Q: Which surface of the target does the binder cover?

A: The target is a Geomonas sulfate transporter, possibly a single domain of it. The binder, a nanobody, covers an exposed strand near the N-terminus and the face of a neighbouring helix. All structures and binding outcomes here are computational estimates, and none has been measured.

Q: The target sequence is MDELTIESWQDPAAPGALGMKLTGSVTIAQAAGLKDELVAALGKGKDLKLDVSQVSEIDLTGLQLLEATHRSATLAGKLFCLEIGGNRAYLDTVEAAGFRRHMGCKHDTKNTCIWVGGDY

The starting nanobody is QVQLVESGGGLVQAGGSLTLSCVASGRTDSIYWMGWFRQAPGKEREFVAAIRMGRRYMNYADSVKGRFTISRDDAKNTVYLQMNSLKPEETAVYYCAADLEREILWSADDVDYWGQGTQVTVSS

Backbone model:
């Protein structure tokens, strides 16, 4: 059975920020649960630092959730940052699905577009 | 009507380890989050850790990151707090907490049911 573990902490460098670490699968089976946690964090006014370095599998639904979260954070004036850690499963899927960007999003006023960069 | 019973408190030397247990009974099917708060003498109750019932979703205070691990045994309606590398400032009464709301258990104001508490004393 594919599983997702979520561990979260308040970022000591930024008390208004939440650190979240994902381990395991981020697919359609996990999407609703993860969405609830991300929405709760943004609803409490937290910047988000999401560590995906231990994600073993991500599908299109997972990528779409990250994109939606990024949009919501941007509209709320909050940061949404990813820590990828060279995760090939993640980077390969981003590239294959066409989510990679060479420039920031046009609505990214804080230069936080999560699809720019990465070591593909 | 939920009852929470803590166990596992005691005296431990700094750098040592201790496991707390909390057994829930009553209408446990309504619990979304279980977790732990602690209260040192002269201080307010502070959040330590919480786990989503039925999921592997855990929230920790930054001060315990990497040292404490919350887990559960769903068959026993029991939540555990494994505390490693304990520090003297972690001396406190530890309270089990249950929350019936879907939002992340974050502060004492979110708690619907409290246990009686178990004393943890960390000697230097």
């Amino acid at each position: 059975m594919d599983e997702l573990t979520i561990e979260s902490w308040q970022d000591p460098a930024a008390p208004g920020a939440l650190g979240m670490k994902l381990t395991g699968s981020v697919t359609i089976a996990q999407a609703a649960g993860l969405k609830d946690e991300l929405v709760a964090a943004l609803g409490k006014g937290k910047d988000l630092k999401l560590d995906v370095s231990q994600v073993s599998e991500i599908d299109l639904t997972g990528l779409q959730l990250l994109e939606a979260t990024h949009r919501s954070a941007t509209l709320a004036g909050k940061l949404f940052c990813l820590e990828i850690g060279g995760n090939r499963a993640y980077l390969d899927t981003v590239e294959a699905a066409g989510f990679r960007r060479h420039m920031g999003c046009k609505h990214d006023t804080k230069n936080t577009c999560i699809w720019v960069g990465g070591d593909y | 009507q939920v009852q929470l019973v803590e166990s596992g408190g005691g005296l431990v030397q700094a750098g040592g380890s201790l496991t707390l247990s909390c057994v829930a009974s009553g209408r446990t099917d309504s619990i979304y989050w279980m977790g732990w708060f602690r209260q040192a003498p002269g201080k307010e109750r502070e959040f330590v850790a919480a786990i989503r019932m039925g999921r592997r979703y855990m929230n920790y205070a930054d001060s315990v990151k990497g040292r404490f691990t919350i887990s559960r045994d769903d068959a026993k309606n029991t939540v555990y707090l494994q505390m490693n590398s304990l520090k003297p400032e972690e001396t406190a009464v530890y309270y089990c907490a249950a929350d019936l709301e879907r939002e992340i258990l974050w502060s004492a104001d979110d708690v619907d049911y409290w246990g009686q508490g178990t004393q943890v004393t960390v000697s230097s």

With residues numbered sequentially along each chain, not by an antibody scheme, how do they meet?

A: Binder residues 56 to 60, in and just after CDR2, run along the target strand, pairing backbone to backbone with Ile6 and Ser8. The binder's Arg52 forms a salt bridge with Glu37 on the target helix. From CDR3, Glu103 pairs with target Lys44, and Trp106 rests against target Leu18 and Lys46. This design is the first baseline.

Q: What does R52Y+I104M do?

A: It brings a large predicted loss, with no reliable binding pose. Tyrosine cannot reproduce the salt bridge from Arg52 to target Glu37, whereas Ile104 only grazes target Glu37 and Ala40. The missing charge is a plausible cause, but the swaps are not separated.

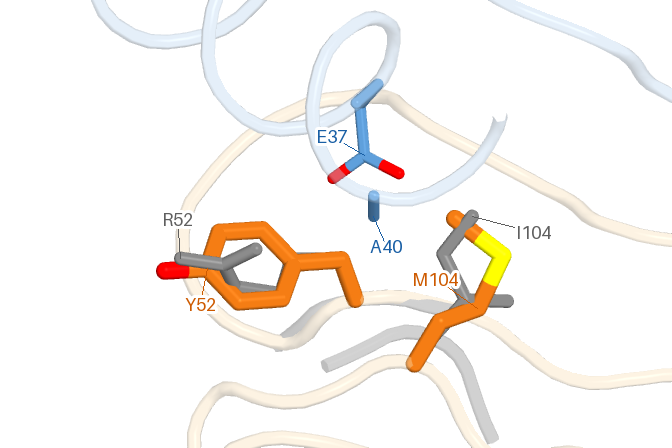
R52Y+I104M is laid onto the baseline pose near target Glu37 and Ala40, with old side chains gray, new ones orange and target residues blue. Only one of the repeated predictions is pictured each time, with dashes for its possible hydrogen bonds; the text counts only contacts that most of the models share.

Q: How about Y57D+N59F+E103V?

A: This variant scores far below the baseline and has no dependable pose. Tyr57 lies against target Ile6, Gly33 and Glu37, so aspartate there would put like charges together. The other swaps remove Asn59's hydrogen bond to target Ser8 and Glu103's salt bridge to target Lys44. Any of these could matter.

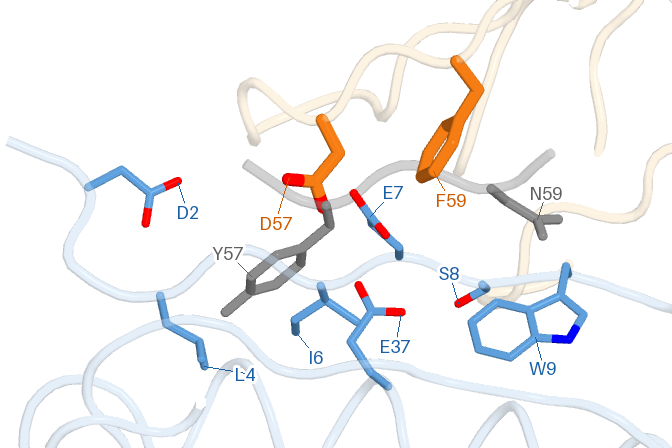
Y57D and N59F are shown with target residues including Ile6, Ser8 and Glu37.

Q: And Y57I+M58T?

A: The pair is expected to hurt badly, and its placement is uncertain. Isoleucine has less reach than Tyr57 between the target's strand and helix. Met58 binds target Ile6 and Ser8 through its backbone, which threonine could also do, so the contacts do not single out a cause.

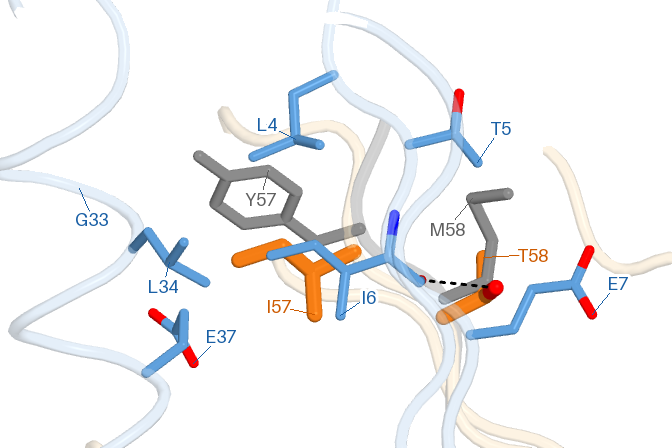
Y57I+M58T appears beside target Ile6, Glu7, Gly33 and Glu37.

Q: What happens with R56D+Y57R+I104L?

A: It outperforms the baseline in silico and replaces it. Arg57 still packs against target Ile6 and Glu37, and adds a hydrogen bond to Ser8 and a salt bridge to Glu37. Its long, positively tipped side chain seems well suited to that site.

Asp56 gives up Arg56's salt bridge to target Glu3 and side-chain hydrogen bond to Thr5, but keeps the Thr5 packing and the backbone bond to Ile6. Leu104 only brushes the target, and the binder's Met58 now touches target Glu7. Arg57 is an appealing explanation, though the three swaps share the credit.

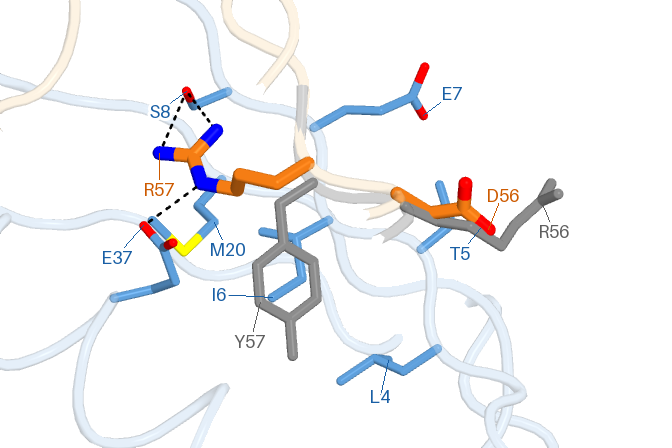
R56D and Y57R are shown with target Thr5, Ile6, Ser8 and Glu37.

Q: What about R57F alone?

A: It is expected to reduce affinity sharply, and no convincing pose emerges. Phenylalanine offers bulk but cannot bond to target Ser8 or pair with Glu37. Tyrosine is compatible with a pose in the starting design, so a ring is not ruled out, but this baseline appears to rely on arginine's polar tip.

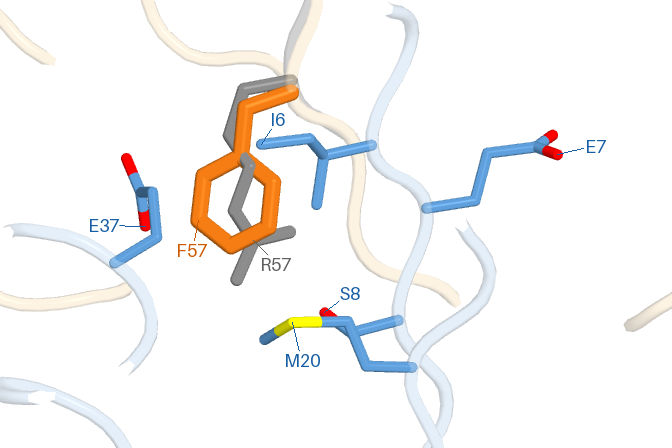
R57F is overlaid on the baseline pose near target Ile6, Ser8 and Glu37.

Q: How does W106D fare?

A: It gives a predicted gain and is carried forward. In the baseline, Trp106 packs against target Gln10. Aspartate keeps that contact, adds a hydrogen bond to it, and forms salt bridges with target Lys44 and Lys46. A small acid apparently suits these lysines better than a large ring. Elsewhere, the binder's Arg55 gains salt bridges to target Asp36 and Glu37, and Leu104 settles against target Leu18.

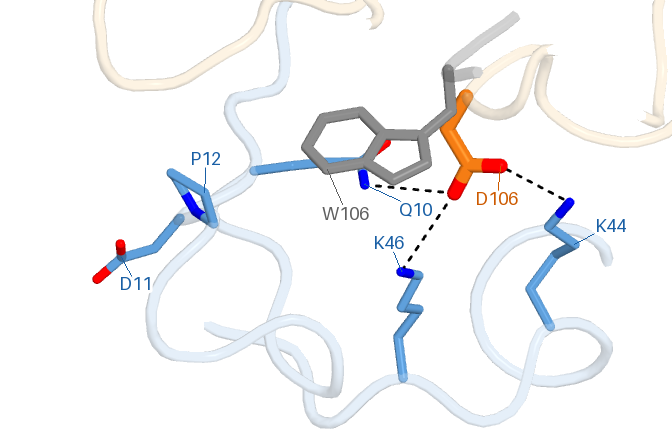
W106D is shown with target Gln10, Lys44 and Lys46.

Q: What comes of N59Y+D110E?

A: It underperforms heavily in silico, without a trustworthy pose. Asn59 hydrogen-bonds to target Ser8 and Gln10, where tyrosine may be too bulky. Asp110, in CDR3, pairs with target Lys44, and glutamate preserves the charge while lengthening the reach. That makes position 59 the likelier culprit, though it is not isolated.

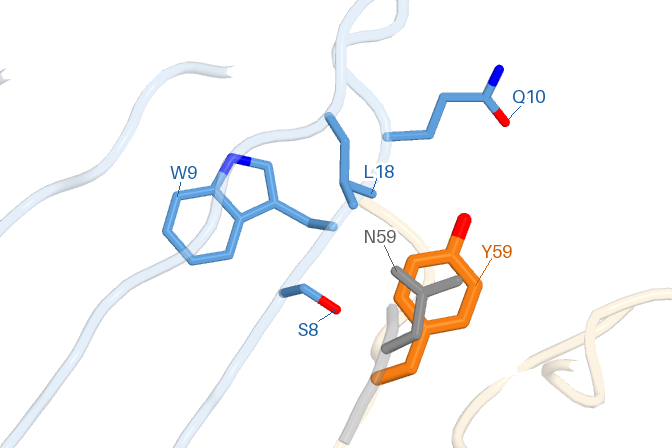
N59Y appears beside target Ser8, Trp9, Gln10 and Leu18.

Q: And M58F+N59Y?

A: The predicted loss is large, and the pose is unresolved. Both rings enter the stretch paired with the target strand, where Met58 packs against Glu7 and Asn59 bonds to Ser8 and Gln10. Tyr59 is shared with the previous variant, which strengthens the suspicion that it fits poorly.

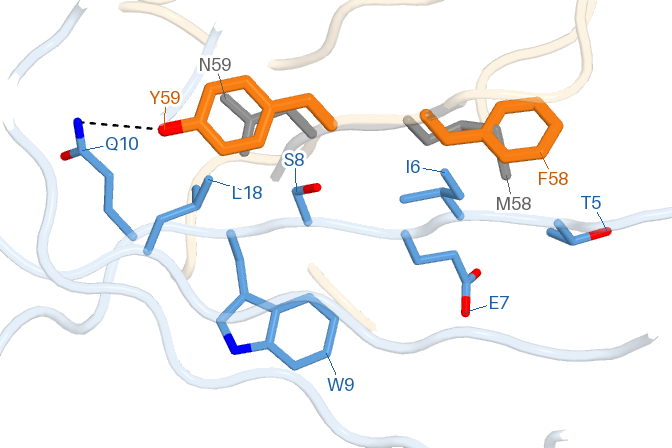
M58F+N59Y is shown along the target segment from Thr5 to Gln10.

Q: What is the effect of D99L+R102Q?

A: The pair is expected to enhance affinity, and it becomes the baseline. Position 99 has no steady target contact before or after, and Gln102 loses Arg102's salt bridge to target Asp36. Meanwhile, the binder's framework Phe47 gains packing against target Gln10, and Asp106 gains a backbone hydrogen bond to it. CDR3 may sit differently, but contacts at the swapped positions do not explain the result.

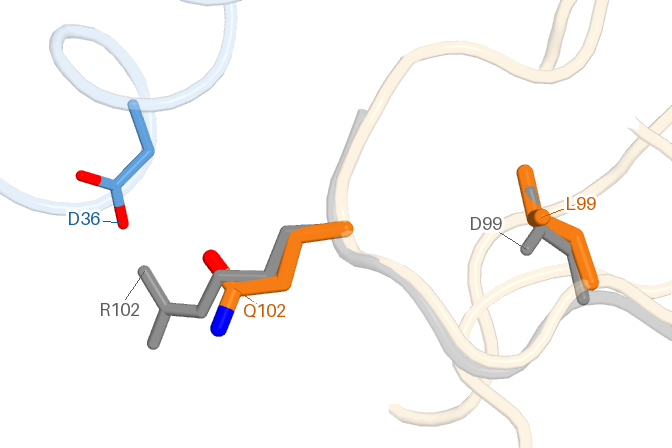
D99L+R102Q is shown with target Asp36.

Q: Does D56N change anything?

A: It scores level with the baseline, which stays. Asparagine packs against target Thr5 and keeps the backbone bond to Ile6, just as aspartate does. The binder's Asp106 picks up packing with target Gln10, while Leu104 loses it with Leu18. Negative charge at 56 appears dispensable.

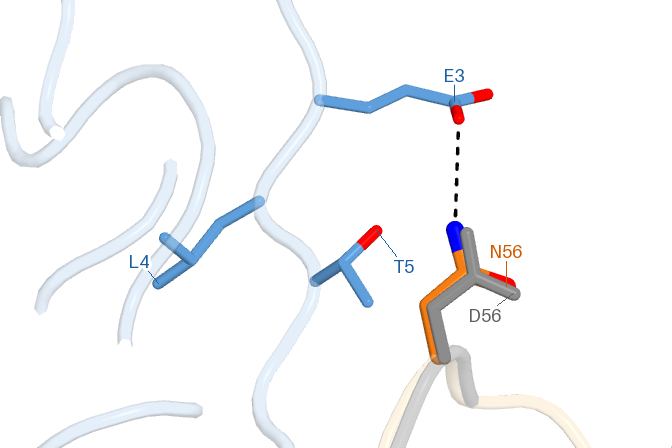
D56N appears beside target Glu3, Leu4 and Thr5.

Q: What about the same swap in CDR3, D106N?

A: This one is expected to hurt. Asp106 pairs with target Lys44 and Lys46 and makes a backbone bond to Gln10, while Asn106 holds no steady contact. The binder's Phe47, Asp62 and Leu104 also lose packing with target Gln10, Asp11 and Leu18, respectively. Since the two side chains are similar in size, charge probably anchors this loop.

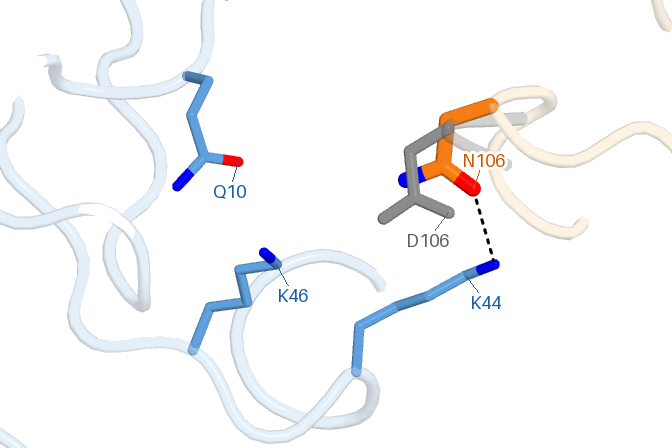
D106N is shown with target Gln10, Lys44 and Lys46.

Q: How does N59V compare?

A: It scores below the baseline. Valine packs against target Ser8 but cannot make asparagine's side-chain hydrogen bonds to Ser8 and Gln10. The neighbouring Met58 loses a hydrogen bond to Ser8, and Leu104 trades packing on target Leu18 for Lys44. This isolated swap suggests that position 59 needs polarity as well as modest size.

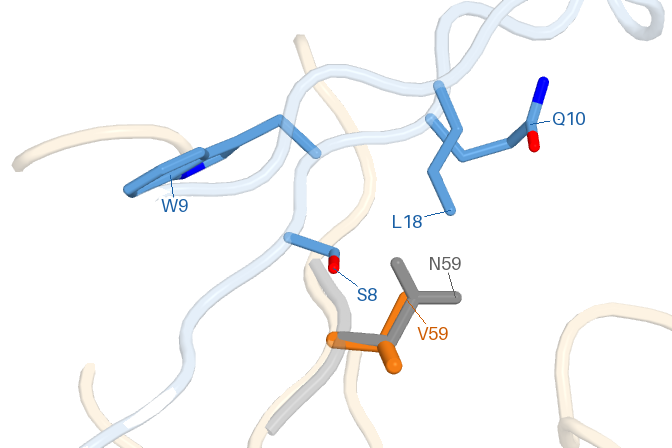
N59V appears with target Ser8, Trp9, Gln10 and Leu18.

Q: What does R57Y+N59Q+D106Y give?

A: It gives a steep predicted loss and no credible pose. The tyrosines remove the charges that pair Arg57 with target Glu37 and Asp106 with target Lys44 and Lys46. Glutamine keeps an amide at 59 but may overreach target Ser8 and Gln10. Their separate effects cannot be told apart.

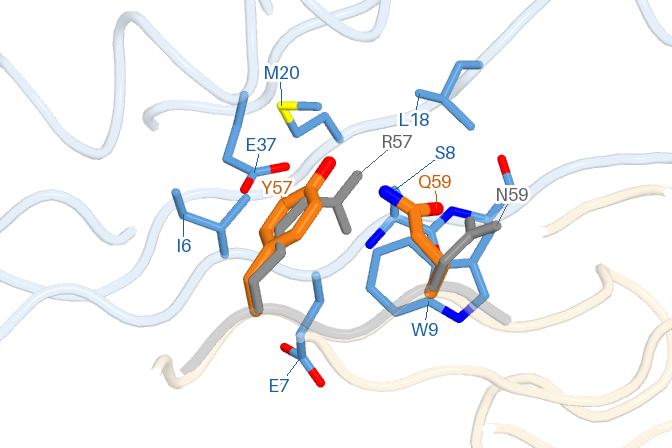
R57Y and N59Q are laid onto the baseline pose near target Ile6, Ser8 and Glu37.

Q: And W33L, in CDR1?

A: It underperforms by a wide margin in silico, with no well-defined pose. Trp33 makes only glancing contact with target Glu37, too little to explain this. Its ring may support the neighbouring binding loops in a way leucine cannot.

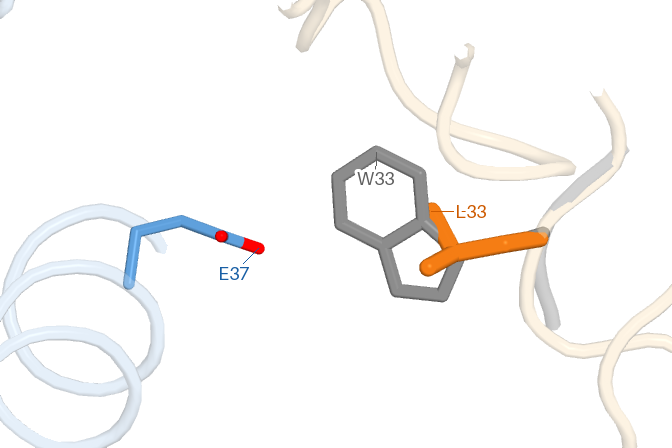
W33L is superimposed on the baseline pose beside target Glu37.

Q: How does L104Y do?

A: It is expected to reduce affinity. Tyrosine keeps leucine's packing against target Leu18 and backbone bond to Lys44, and adds packing with Ala41 and Lys44. However, the binder's Phe47 loses contact with target Gln10, and Asp106 exchanges its backbone bond to Gln10 for packing. The larger ring may gain local contact at the cost of shifting its neighbours.

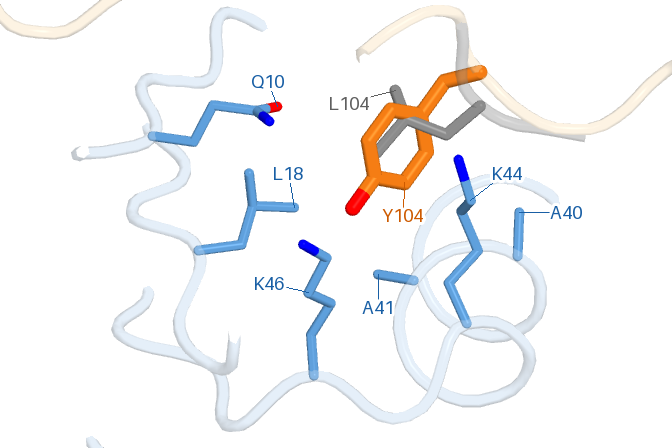
L104Y is shown with target Gln10, Leu18, Ala41 and Lys44.

Q: What about D56L+M58F+D106G?

A: It scores far below the baseline, although the strand pairing survives. Leu56 adds packing with target Glu3, and Phe58 with target Thr5. Gly106 keeps the backbone bond to target Gln10 but has no side chain to engage Lys44 and Lys46. The binder's Arg55 also loses its salt bridges to target Asp36 and Glu37. The missing charge at 106 fits the D106N result, but the other swaps may contribute.

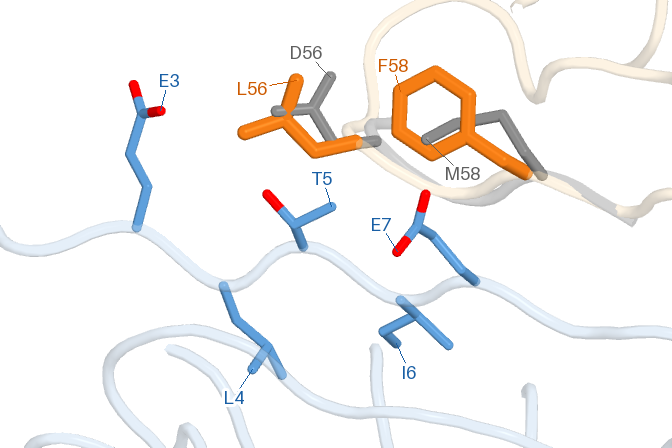
D56L and M58F appear along the target segment from Glu3 to Glu7.

Q: What happens with D106E?

A: The predicted outcome is essentially unchanged, so Asp106 stays. Glutamate retains the salt bridges to target Lys44 and Lys46 and the backbone bond to Gln10, although the binder's Asp110 loses its pairing with Lys44. Charge seems to matter more at 106 than exact length.

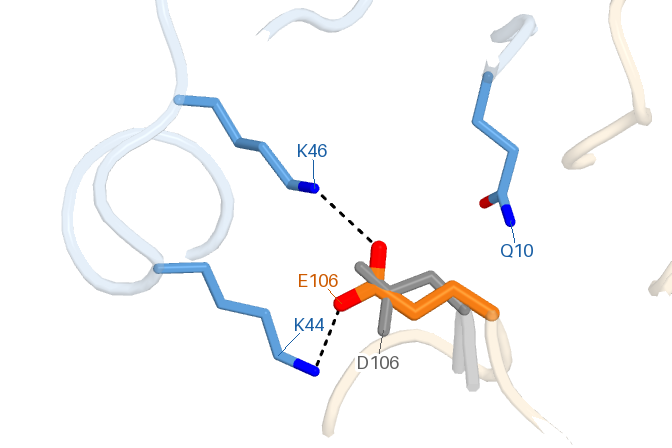
D106E is shown with target Gln10, Lys44 and Lys46.

Q: And D56H?

A: It performs on a par with the baseline in silico and is not kept. Histidine preserves the packing against target Thr5 and the backbone bond to Ile6, while Asp106 gains packing with target Gln10. Position 56 seems tolerant because much of its role lies in the backbone.

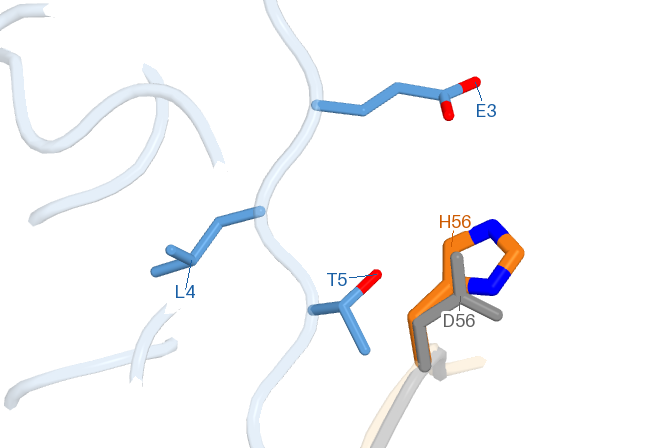
D56H appears beside target Glu3, Leu4 and Thr5.

Q: Which design comes out best overall?

A: The one carrying R56D+Y57R+D99L+R102Q+I104L+W106D. It scores far above the start, and its interface is predicted with confidence.

Its sequence is QVQLVESGGGLVQAGGSLTLSCVASGRTDSIYWMGWFRQAPGKEREFVAAIRMGRDRMNYADSVKGRFTISRDDAKNTVYLQMNSLKPEETAVYYCAALLEQELLDSADDVDYWGQGTQVTVSS

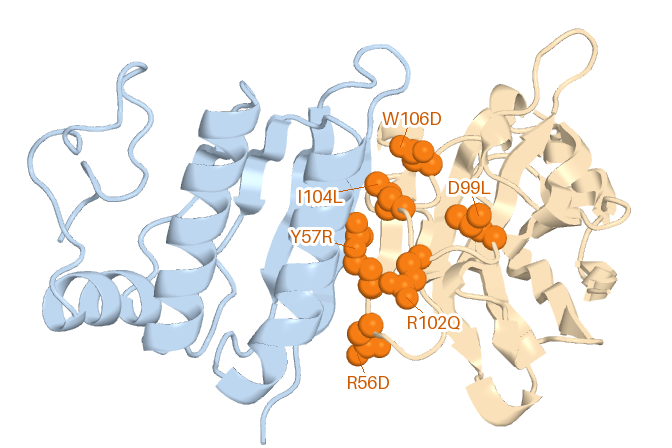
The final complex has the target in pale blue and the binder in pale orange, with side chains that differ from the start as orange spheres.

Q: What does this target want from a binder?

A: The predictions favor backbone pairing along the target strand at Ile6, Ser8 and Gln10, supplied by binder residues 56, 58, 60 and 62, with framework packing against Trp9 and Gln10. Position 56 accepts aspartate, asparagine or histidine. Position 59 does best with asparagine, a small polar side chain that bonds to target Ser8 and Gln10.

They also favor complementary charges beside that strand. The target's Asp36 and Glu37 are met by binder arginines at 52, 55 and 57, with the most direct evidence at 57. Its Lys44 and Lys46 want aspartate or glutamate at binder position 106, with Asp110 nearby. Leucine is preferred to tyrosine at 104, against target Leu18, and Trp33 is worth keeping despite its slight contact.

The predictions argue against removing the charge at 57 or 106 and against hydrophobic or bulky side chains at 59. Extra packing does not appear to make up for losing well-placed salt bridges and hydrogen bonds.